Student: A phenylalanine on a strand of the target sits beside a helical face, under the nanobody's CDR3. The target is a type II toxin-antitoxin RelE/ParE family toxin from Vibrio tritonius.

Its sequence: MAKRIYVTPLFNKDFLKSELCNGDLISACREIESGNYDASLGGLLYKQRIARKGQGKSGGYRAIVGARIHDVFVFLFLFAKNEQDNISKAEKEALKKLAAVYLKPKVDYAKLEAMVADGSLIKIE

The starting nanobody: QVQLQESGGGLVQPGGSLRLSCAASGSISDFAFLGWYRQPPGKQREWVATIIFGSYTDYADSVKGRFAISRDNAKNTVYLQMNDLKPEDTAVYYCNAISPRGSSWGQGTQVTVSS

Predicted structure:
């Protein structure tokens, strides 16, 4: 079924510099839906490995994704494994606050679309 | 690491207004959350207002309709316009900037609402 996939402007900045494409993000969402994620971080956050072409998942990127699974995915943070092994406690708390803006107490689709319209969020086809 | 410095606090009578400013040493456009917190005398720090990516704002119920958060990215400054001030608004007000890479806090500015 169709799902709504968004990226934050901060995520998009790193995403556009990477070799990743929209298909990689869509595949990551499918894997999260199947329970094939690297970690659940609480607060509707998931850590997901995204492979670089030709390198497999261990040599690629990590994404922190806020999600209500089967409904909405918001990609919040992207980092390369060789630059950072994990996120700090402070980073995790900040990312939980970001996820809450988009996903809690429930998803408000009109709010998300308003954010897309004003450039605070970017929708992935 | 961005440094934050608040200003604009002071003594004001009930019903009055103040505008707080938070000047950043670097670009605030890269932060996901910009906000204001306050610490009333003898109490824990509490959230007041947030602005994300320059458009979406949210407020604590106790200040909704009276306070307005805004930002000027060109000046790297966040503002808190406080109207219809009440004695319970007395607190040290702190500016906060949060990104996935960490957070920054200002030193605080005292607001006192008293006859």
């Amino acid at each position: 079924m169709a799902k709504r996939i968004y990226v934050t402007p901060l995520f998009n900045k790193d995403f556009l510099k990477s070799e990743l494409c929209n298909g990689d993000l869509i595949s990551a969402c499918r894997e999260i839906e199947s329970g094939n994620y690297d970690a659940s971080l609480g607060g509707l956050l998931y850590k997901q490995r995204i492979a670089r072409k030709g390198q497999g998942k261990s040599g690629g990127y990590r994404a922190i994704v806020g999600a209500r699974i089967h409904d909405v995915f918001v990609f919040l943070f992207l980092f390369a494994k060789n630059e950072q092994d994990n996120i700090s406690k402070a980073e995790k708390e900040a990312l939980k606050k970001l996820a809450a803006v988009y996903l809690k107490p429930k998803v408000d689709y009109a709010k998300l679309e308003a954010m897309v319209a004003d450039g605070s969020l970017i929708k992935i086809e | 690491q961005v440094q934050l410095q608040e200003s604009g606090g002071g003594l004001v009578q009930p019903g009055g207004s103040l505008r707080l400013s938070c000047a950043a040493s670097g670009s605030i456009s890269d932060f996901a959350f910009l906000g204001w917190y306050r610490q009333p005398p003898g109490k824990q720090r509490e959230w007041v207002a947030t602005i994300i990516f320059g458009s979406y704002t949210d407020y604590a119920d106790s200040v909704k309709g009276r306070f307005a958060i805004s930002r000027d990215n060109a000046k790297n400054t966040v503002y808190l316009q406080m109207n219809d001030l009440k004695p319970e608004d007395t607190a040290v007000y702190y500016c906060n900037a949060i990104s996935p890479r960490g957070s920054s806090w200002g030193q605080g500015t005292q607001v006192t609402v008293s006859s």

How do they meet?

Tutor: Every structure and outcome here comes from computation, not an assay. With each chain numbered sequentially, that phenylalanine is target F77, touched by binder P100 and R101. Along the target's helical face, A94 meets binder I98, K97 and L98 meet binder F33, and V101 meets binder I52 and Y56.

Student: The first trial pairs I98M and P100R in CDR3. Would the grip change?

Tutor: The predicted grip stays about the same, so the start remains the working design. M98 keeps target A94 and adds F77 and L95. R100 keeps target F77, loses L95 and forms a salt bridge with D14. New contacts need not bring a net gain.

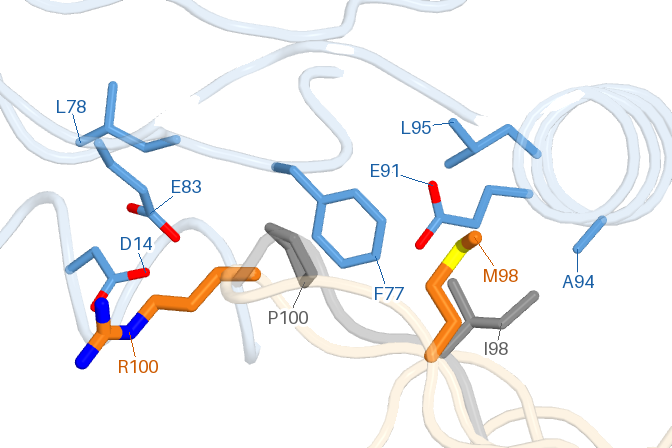
I98M and P100R near target D14, F77, A94 and L95, the old binder overlaid on the new pose, with old side chains gray, new ones orange and target residues blue. Here and below, any dashes link polar atoms that lie close in one sampled model; only those that persist from model to model count as bonds in the text.

Student: Is R101M likely to gain or lose affinity?

Tutor: Likely neither; predicted affinity holds, and the swap is not kept. Arginine rests against target F77, whereas methionine only grazes K111. The binder takes a different pose, so this says little about interchanging them in one spot.

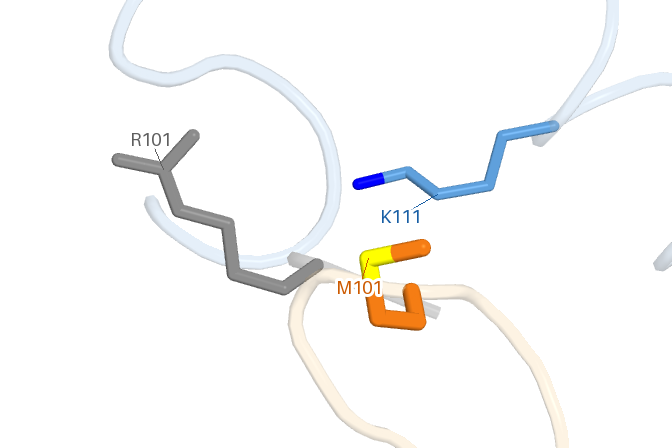
R101M near target K111, the old binder overlaid on the new pose.

Student: Does Y56P with P100A raise, lower or preserve binding?

Tutor: It lowers predicted binding. Y56 in CDR2 lies against target V101, K111 and M115, hydrogen-bonding to K111, while P100 touches target F77 and L95. The variant cannot be placed reliably. Both swaps shrink a contacting side chain, so either could be responsible.

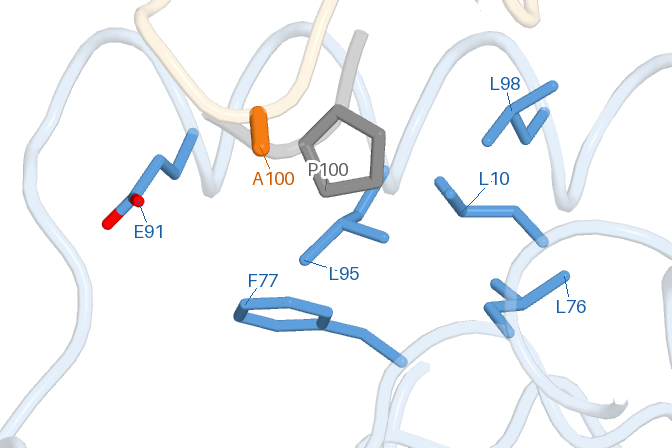
P100A overlaid on the earlier pose, near target F77 and L95.

Student: How would you characterise Y56V alone?

Tutor: Impaired binding is predicted. No dependable pose emerges, but valine presumably lacks the reach to span target V101, K111 and M115, and it has no hydroxyl to offer.

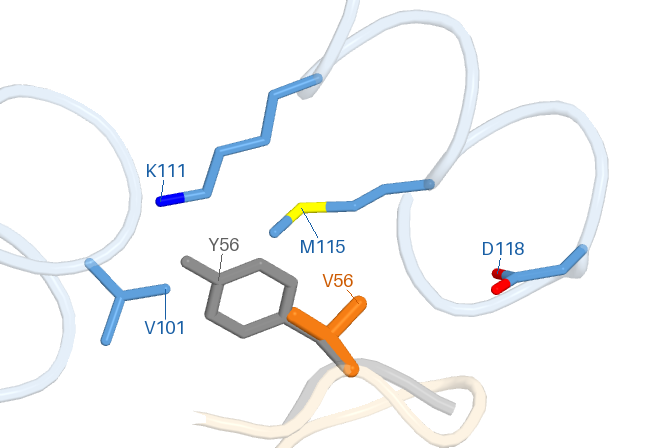
Y56V overlaid on the earlier pose, near target V101, K111 and M115.

Student: What happens when CDR1 carries A32L?

Tutor: Predicted binding improves, and this becomes the working design. Alanine just brushes target L98; leucine reaches L10, L95 and L98, probably filling space in that hydrophobic cluster. Elsewhere, binder P100 gains target F79, and binder R101 gains target E83 and a hydrogen bond to the L78 backbone.

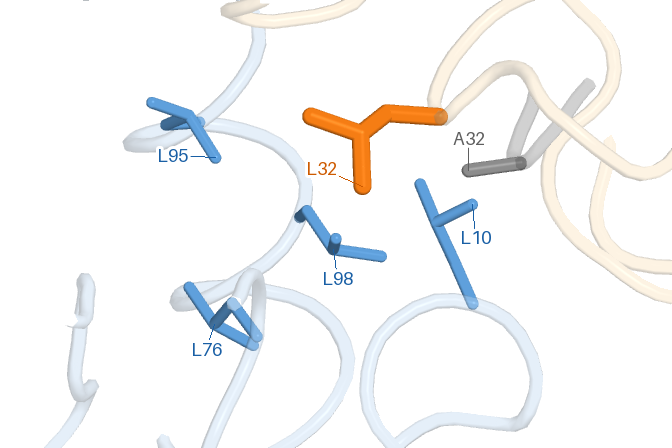
A32L among target L10, L95 and L98.

Student: Is binding enhanced or diminished by F33K, next door?

Tutor: Greatly diminished, in the prediction. F33 covers target A94, K97 and L98. The variant's placement is uncertain, but lysine would plausibly put a positive charge on a largely nonpolar patch, beside the target's own K97.

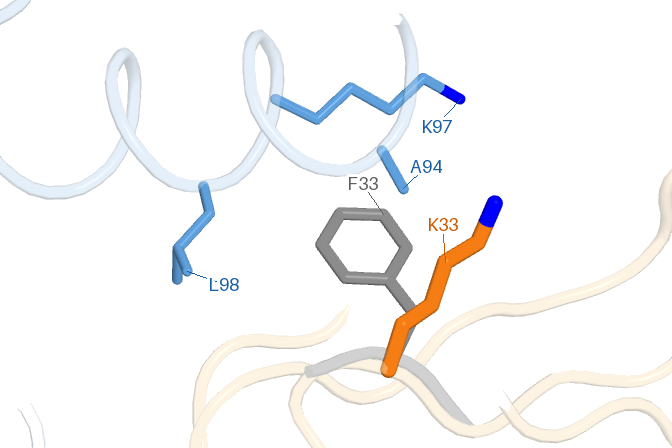
F33K overlaid on the earlier pose, near target A94, K97 and L98.

Student: Would S29T with F53R change the grip?

Tutor: The modelled grip loosens sharply. S29 in CDR1 hardly reaches target L10, but F53 in CDR2 lies across target T8, P9, L10, L98 and S120. Losing that ring is the likelier cause, though the swaps come together and yield no trustworthy pose.

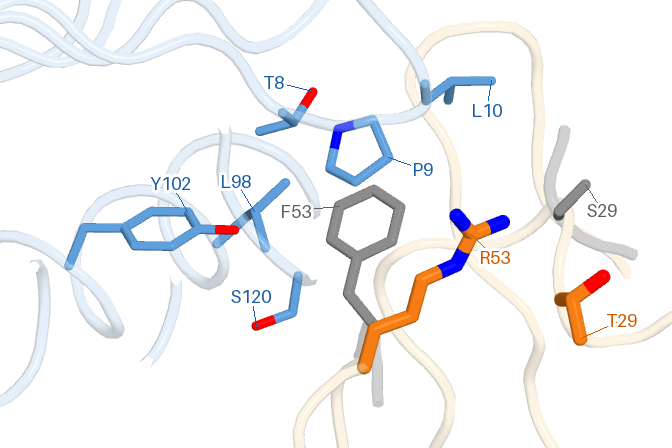
S29T and F53R near target T8, P9, L10, L98 and S120.

Student: Should P100Y with R101S gain or lose affinity?

Tutor: It is expected to lose affinity. P100 sits against target F77 and F79. R101 forms salt bridges with target D14 and E83 and hydrogen-bonds to the L78 backbone. The new contacts are unresolved, but serine cannot form those salt bridges, and tyrosine may crowd or reshape the loop.

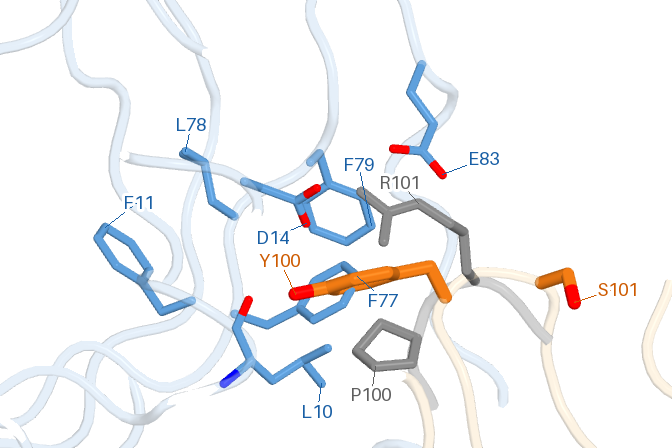
P100Y and R101S overlaid on the earlier pose, near target D14, F77, F79 and E83.

Student: Does F33L raise, lower or preserve binding?

Tutor: It raises predicted binding and joins the working design. Leucine keeps the ring's contacts with target A94 and L98 but drops K97. Contacts alone don't explain the gain; perhaps a smaller hydrophobic residue sits more comfortably against the helix.

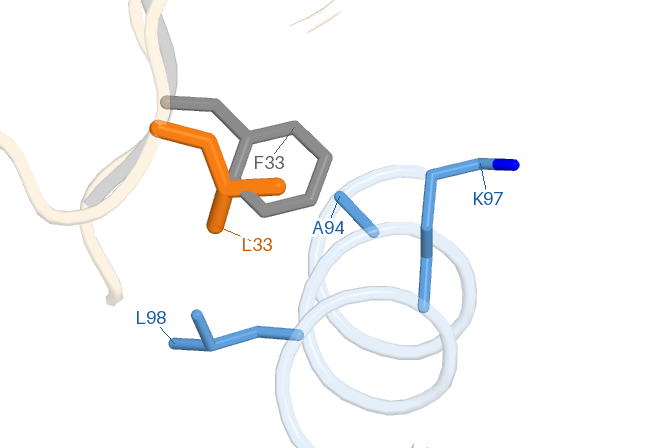
F33L beside target A94, K97 and L98.

Student: What is the outcome of P100W with R101V?

Tutor: Severely impaired binding is predicted. P100 fits against target F77, F79 and L95, and R101 pairs with target D14 and E83. With no reliable pose, I can only infer that added bulk, lost charge or both are responsible.

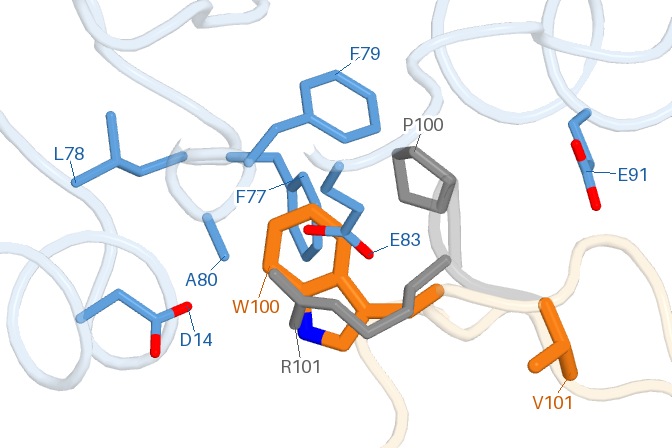
P100W and R101V overlaid on the earlier pose, near target D14, F77, F79 and E83.

Student: What happens with L33Y?

Tutor: Computed binding deteriorates greatly. Leucine touches target A94 and L98, while the tyrosine variant has no settled placement. A larger ring with a polar hydroxyl probably suits this patch poorly, consistent with leucine outdoing phenylalanine.

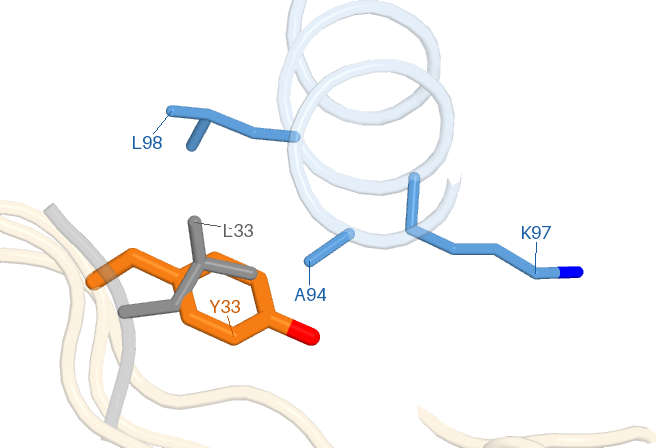
L33Y beside target A94, K97 and L98.

Student: Is binding enhanced or diminished by F31V with G54R?

Tutor: It is predicted to be much diminished. F31 in CDR1 only skims target L10, and G54 in CDR2 only skims target S120. Such light contacts don't explain the loss, and the variant's pose is uncertain.

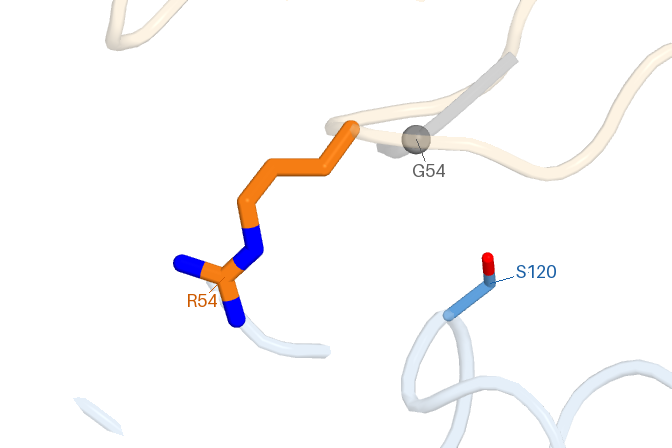
G54R near target S120.

Student: Would G54A alone change the grip?

Tutor: The predicted grip loosens a great deal. Glycine grazes target S120, and alanine makes no consistent contact. Neighbouring binder F53 trades target P9 and L10 for L98 and Y102, and binder S103 loses its hydrogen bond to target E91. Glycine may permit a backbone turn that positions F53, which could also account for the previous trial.

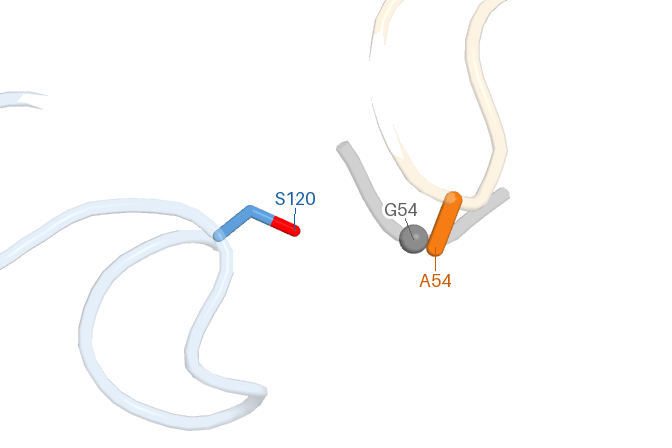
G54A near target S120.

Student: Is F53A with I98L likely to gain or lose affinity?

Tutor: The prediction is a loss. F53 covers target T8, P9, L10 and S120, whereas alanine scarcely reaches S120. Binder L98 retains isoleucine's contacts with target E91 and A94 and adds L95. That points toward the missing ring, without isolating it.

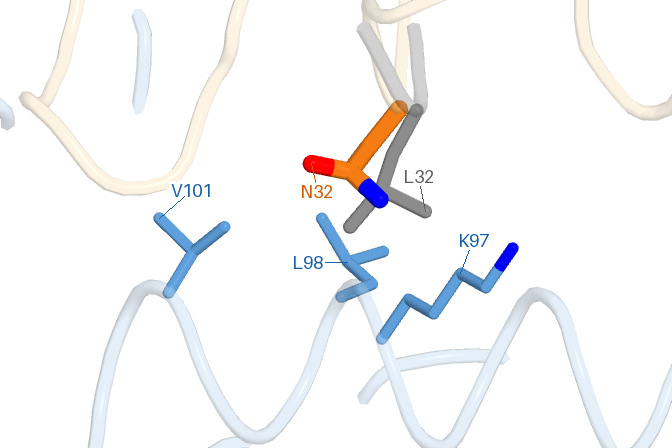
L32N near target K97, L98 and V101, the old binder overlaid on the new pose.

Student: Does L32N with Y56K, tried just before that pair on the same working design, raise, lower or preserve binding?

Tutor: It lowers predicted binding steeply. L32 nestles among target L10, F77, L95 and L98, and Y56 touches target M115. In the variant's different pose, N32 meets target K97 and K56 meets target F77. Polar replacements probably suit the original hydrophobic patches poorly, though their effects cannot be separated.

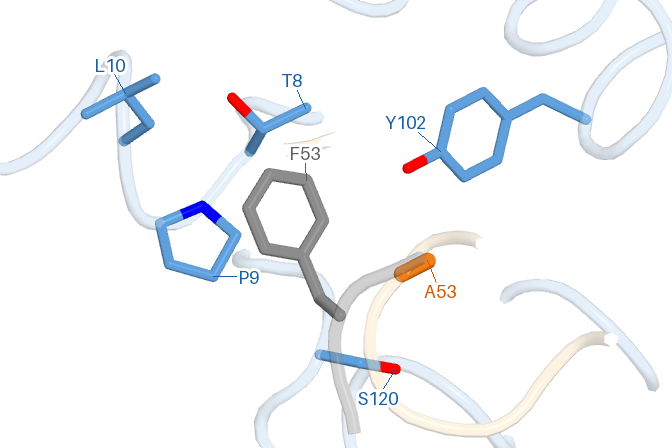
F53A near target T8, P9, L10 and S120.

Student: How would you characterise I52Y with G102R?

Tutor: Improved binding is predicted, and both enter the working design. In CDR2, Y52 keeps target L98 and V101 but loses Y102. In CDR3, G102 barely reaches target E91, whereas R102 forms a salt bridge with target E83. Binder R101 leaves target D14, F77 and L78 for Q84. The added charge pairing may help, but neither swap is tested alone.

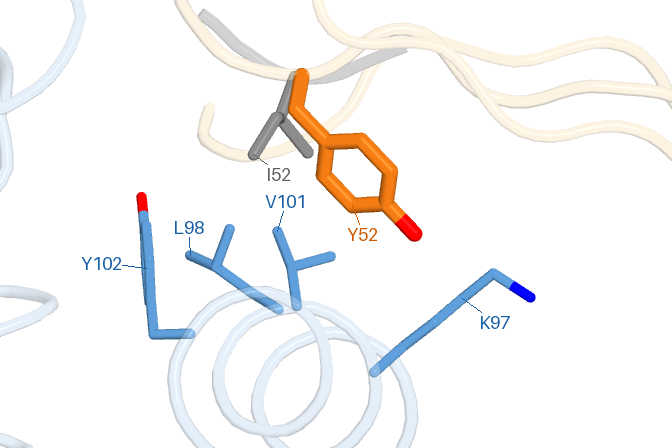
I52Y beside target K97, L98, V101 and Y102.

Student: What happens with L32M and Y56W?

Tutor: Modelled binding improves, and both are carried forward. M32 keeps target L95 and L98, exchanging L10 for A94. W56 gives up target V101, keeps K111 and M115, and hydrogen-bonds to D118 and S120. Binder T50 also gains a hydrogen bond to target K97. Both replacements preserve hydrophobic character, and either may supply the benefit.

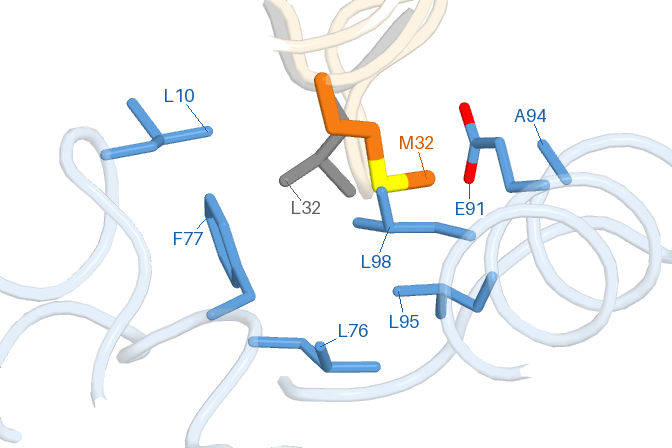
L32M among target L10, A94, L95 and L98.

Student: Is binding enhanced or diminished by L33F with W56Y?

Tutor: Strongly diminished, by prediction, so the working design stands. L33 touches target A94, and phenylalanine adds K97 and L98. Y56 regains target V101 but lacks tryptophan's hydrogen bonds to D118 and S120. The pose shifts, and binder W47, T50 and Y52 all lose target K97. The ring at 33 may displace them, but either reversion could contribute.

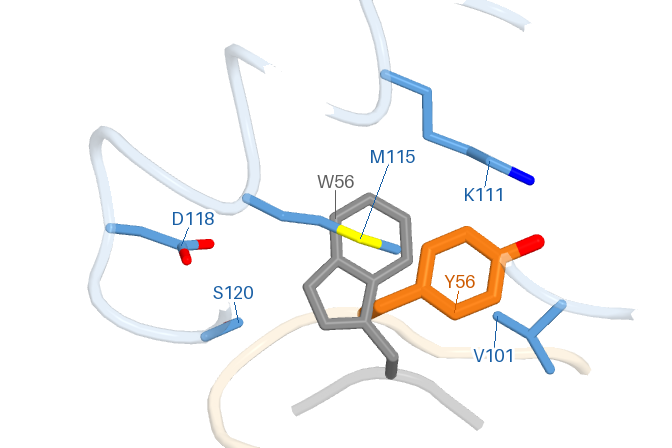
W56Y near target V101, K111, M115, D118 and S120.

Student: Which design comes out best overall?

Tutor: The one carrying A32M, F33L, I52Y, Y56W and G102R. It is predicted to bind far better than the start, with a confidently modelled interface.

Its sequence: QVQLQESGGGLVQPGGSLRLSCAASGSISDFMLLGWYRQPPGKQREWVATIYFGSWTDYADSVKGRFAISRDNAKNTVYLQMNDLKPEDTAVYYCNAISPRRSSWGQGTQVTVSS

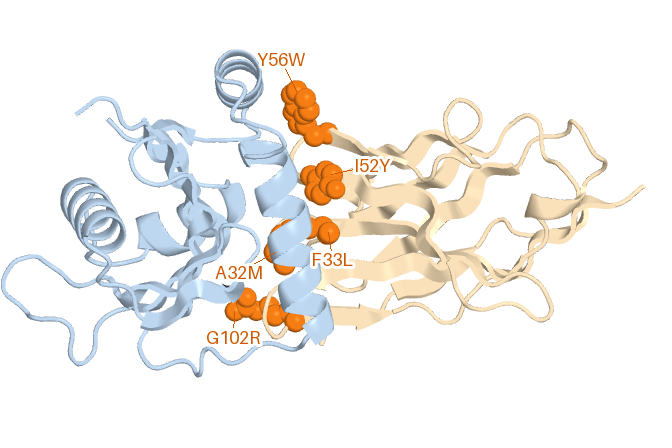
The final complex, with the target pale blue, the binder pale orange and side chains that differ from the start as orange spheres.

Student: So what does this target want from a binder?

Tutor: The predictions favor a hydrophobic centre with polar contacts around it. Against target A94, L95 and L98, they favor leucine or methionine at binder position 32 and leucine at 33. In CDR2, they favor F53 over target P9 and L10, with glycine at 54, and a large aromatic at 56 against target K111 and M115. In the best design, binder W56 also hydrogen-bonds to the target, and binder W47, T50 and Y52 gather around target K97.

In CDR3, they favor keeping P100 against target F77 and F79, with arginines at 101 and 102 facing target E83, although that evidence comes mostly from paired swaps.

Single swaps argue against lysine or tyrosine at binder position 33, even alanine at 54, and valine at 56. Paired swaps suggest also avoiding polar replacements at 32 and 56, losing the ring at 53, or combining an aromatic at 100 with the loss of R101.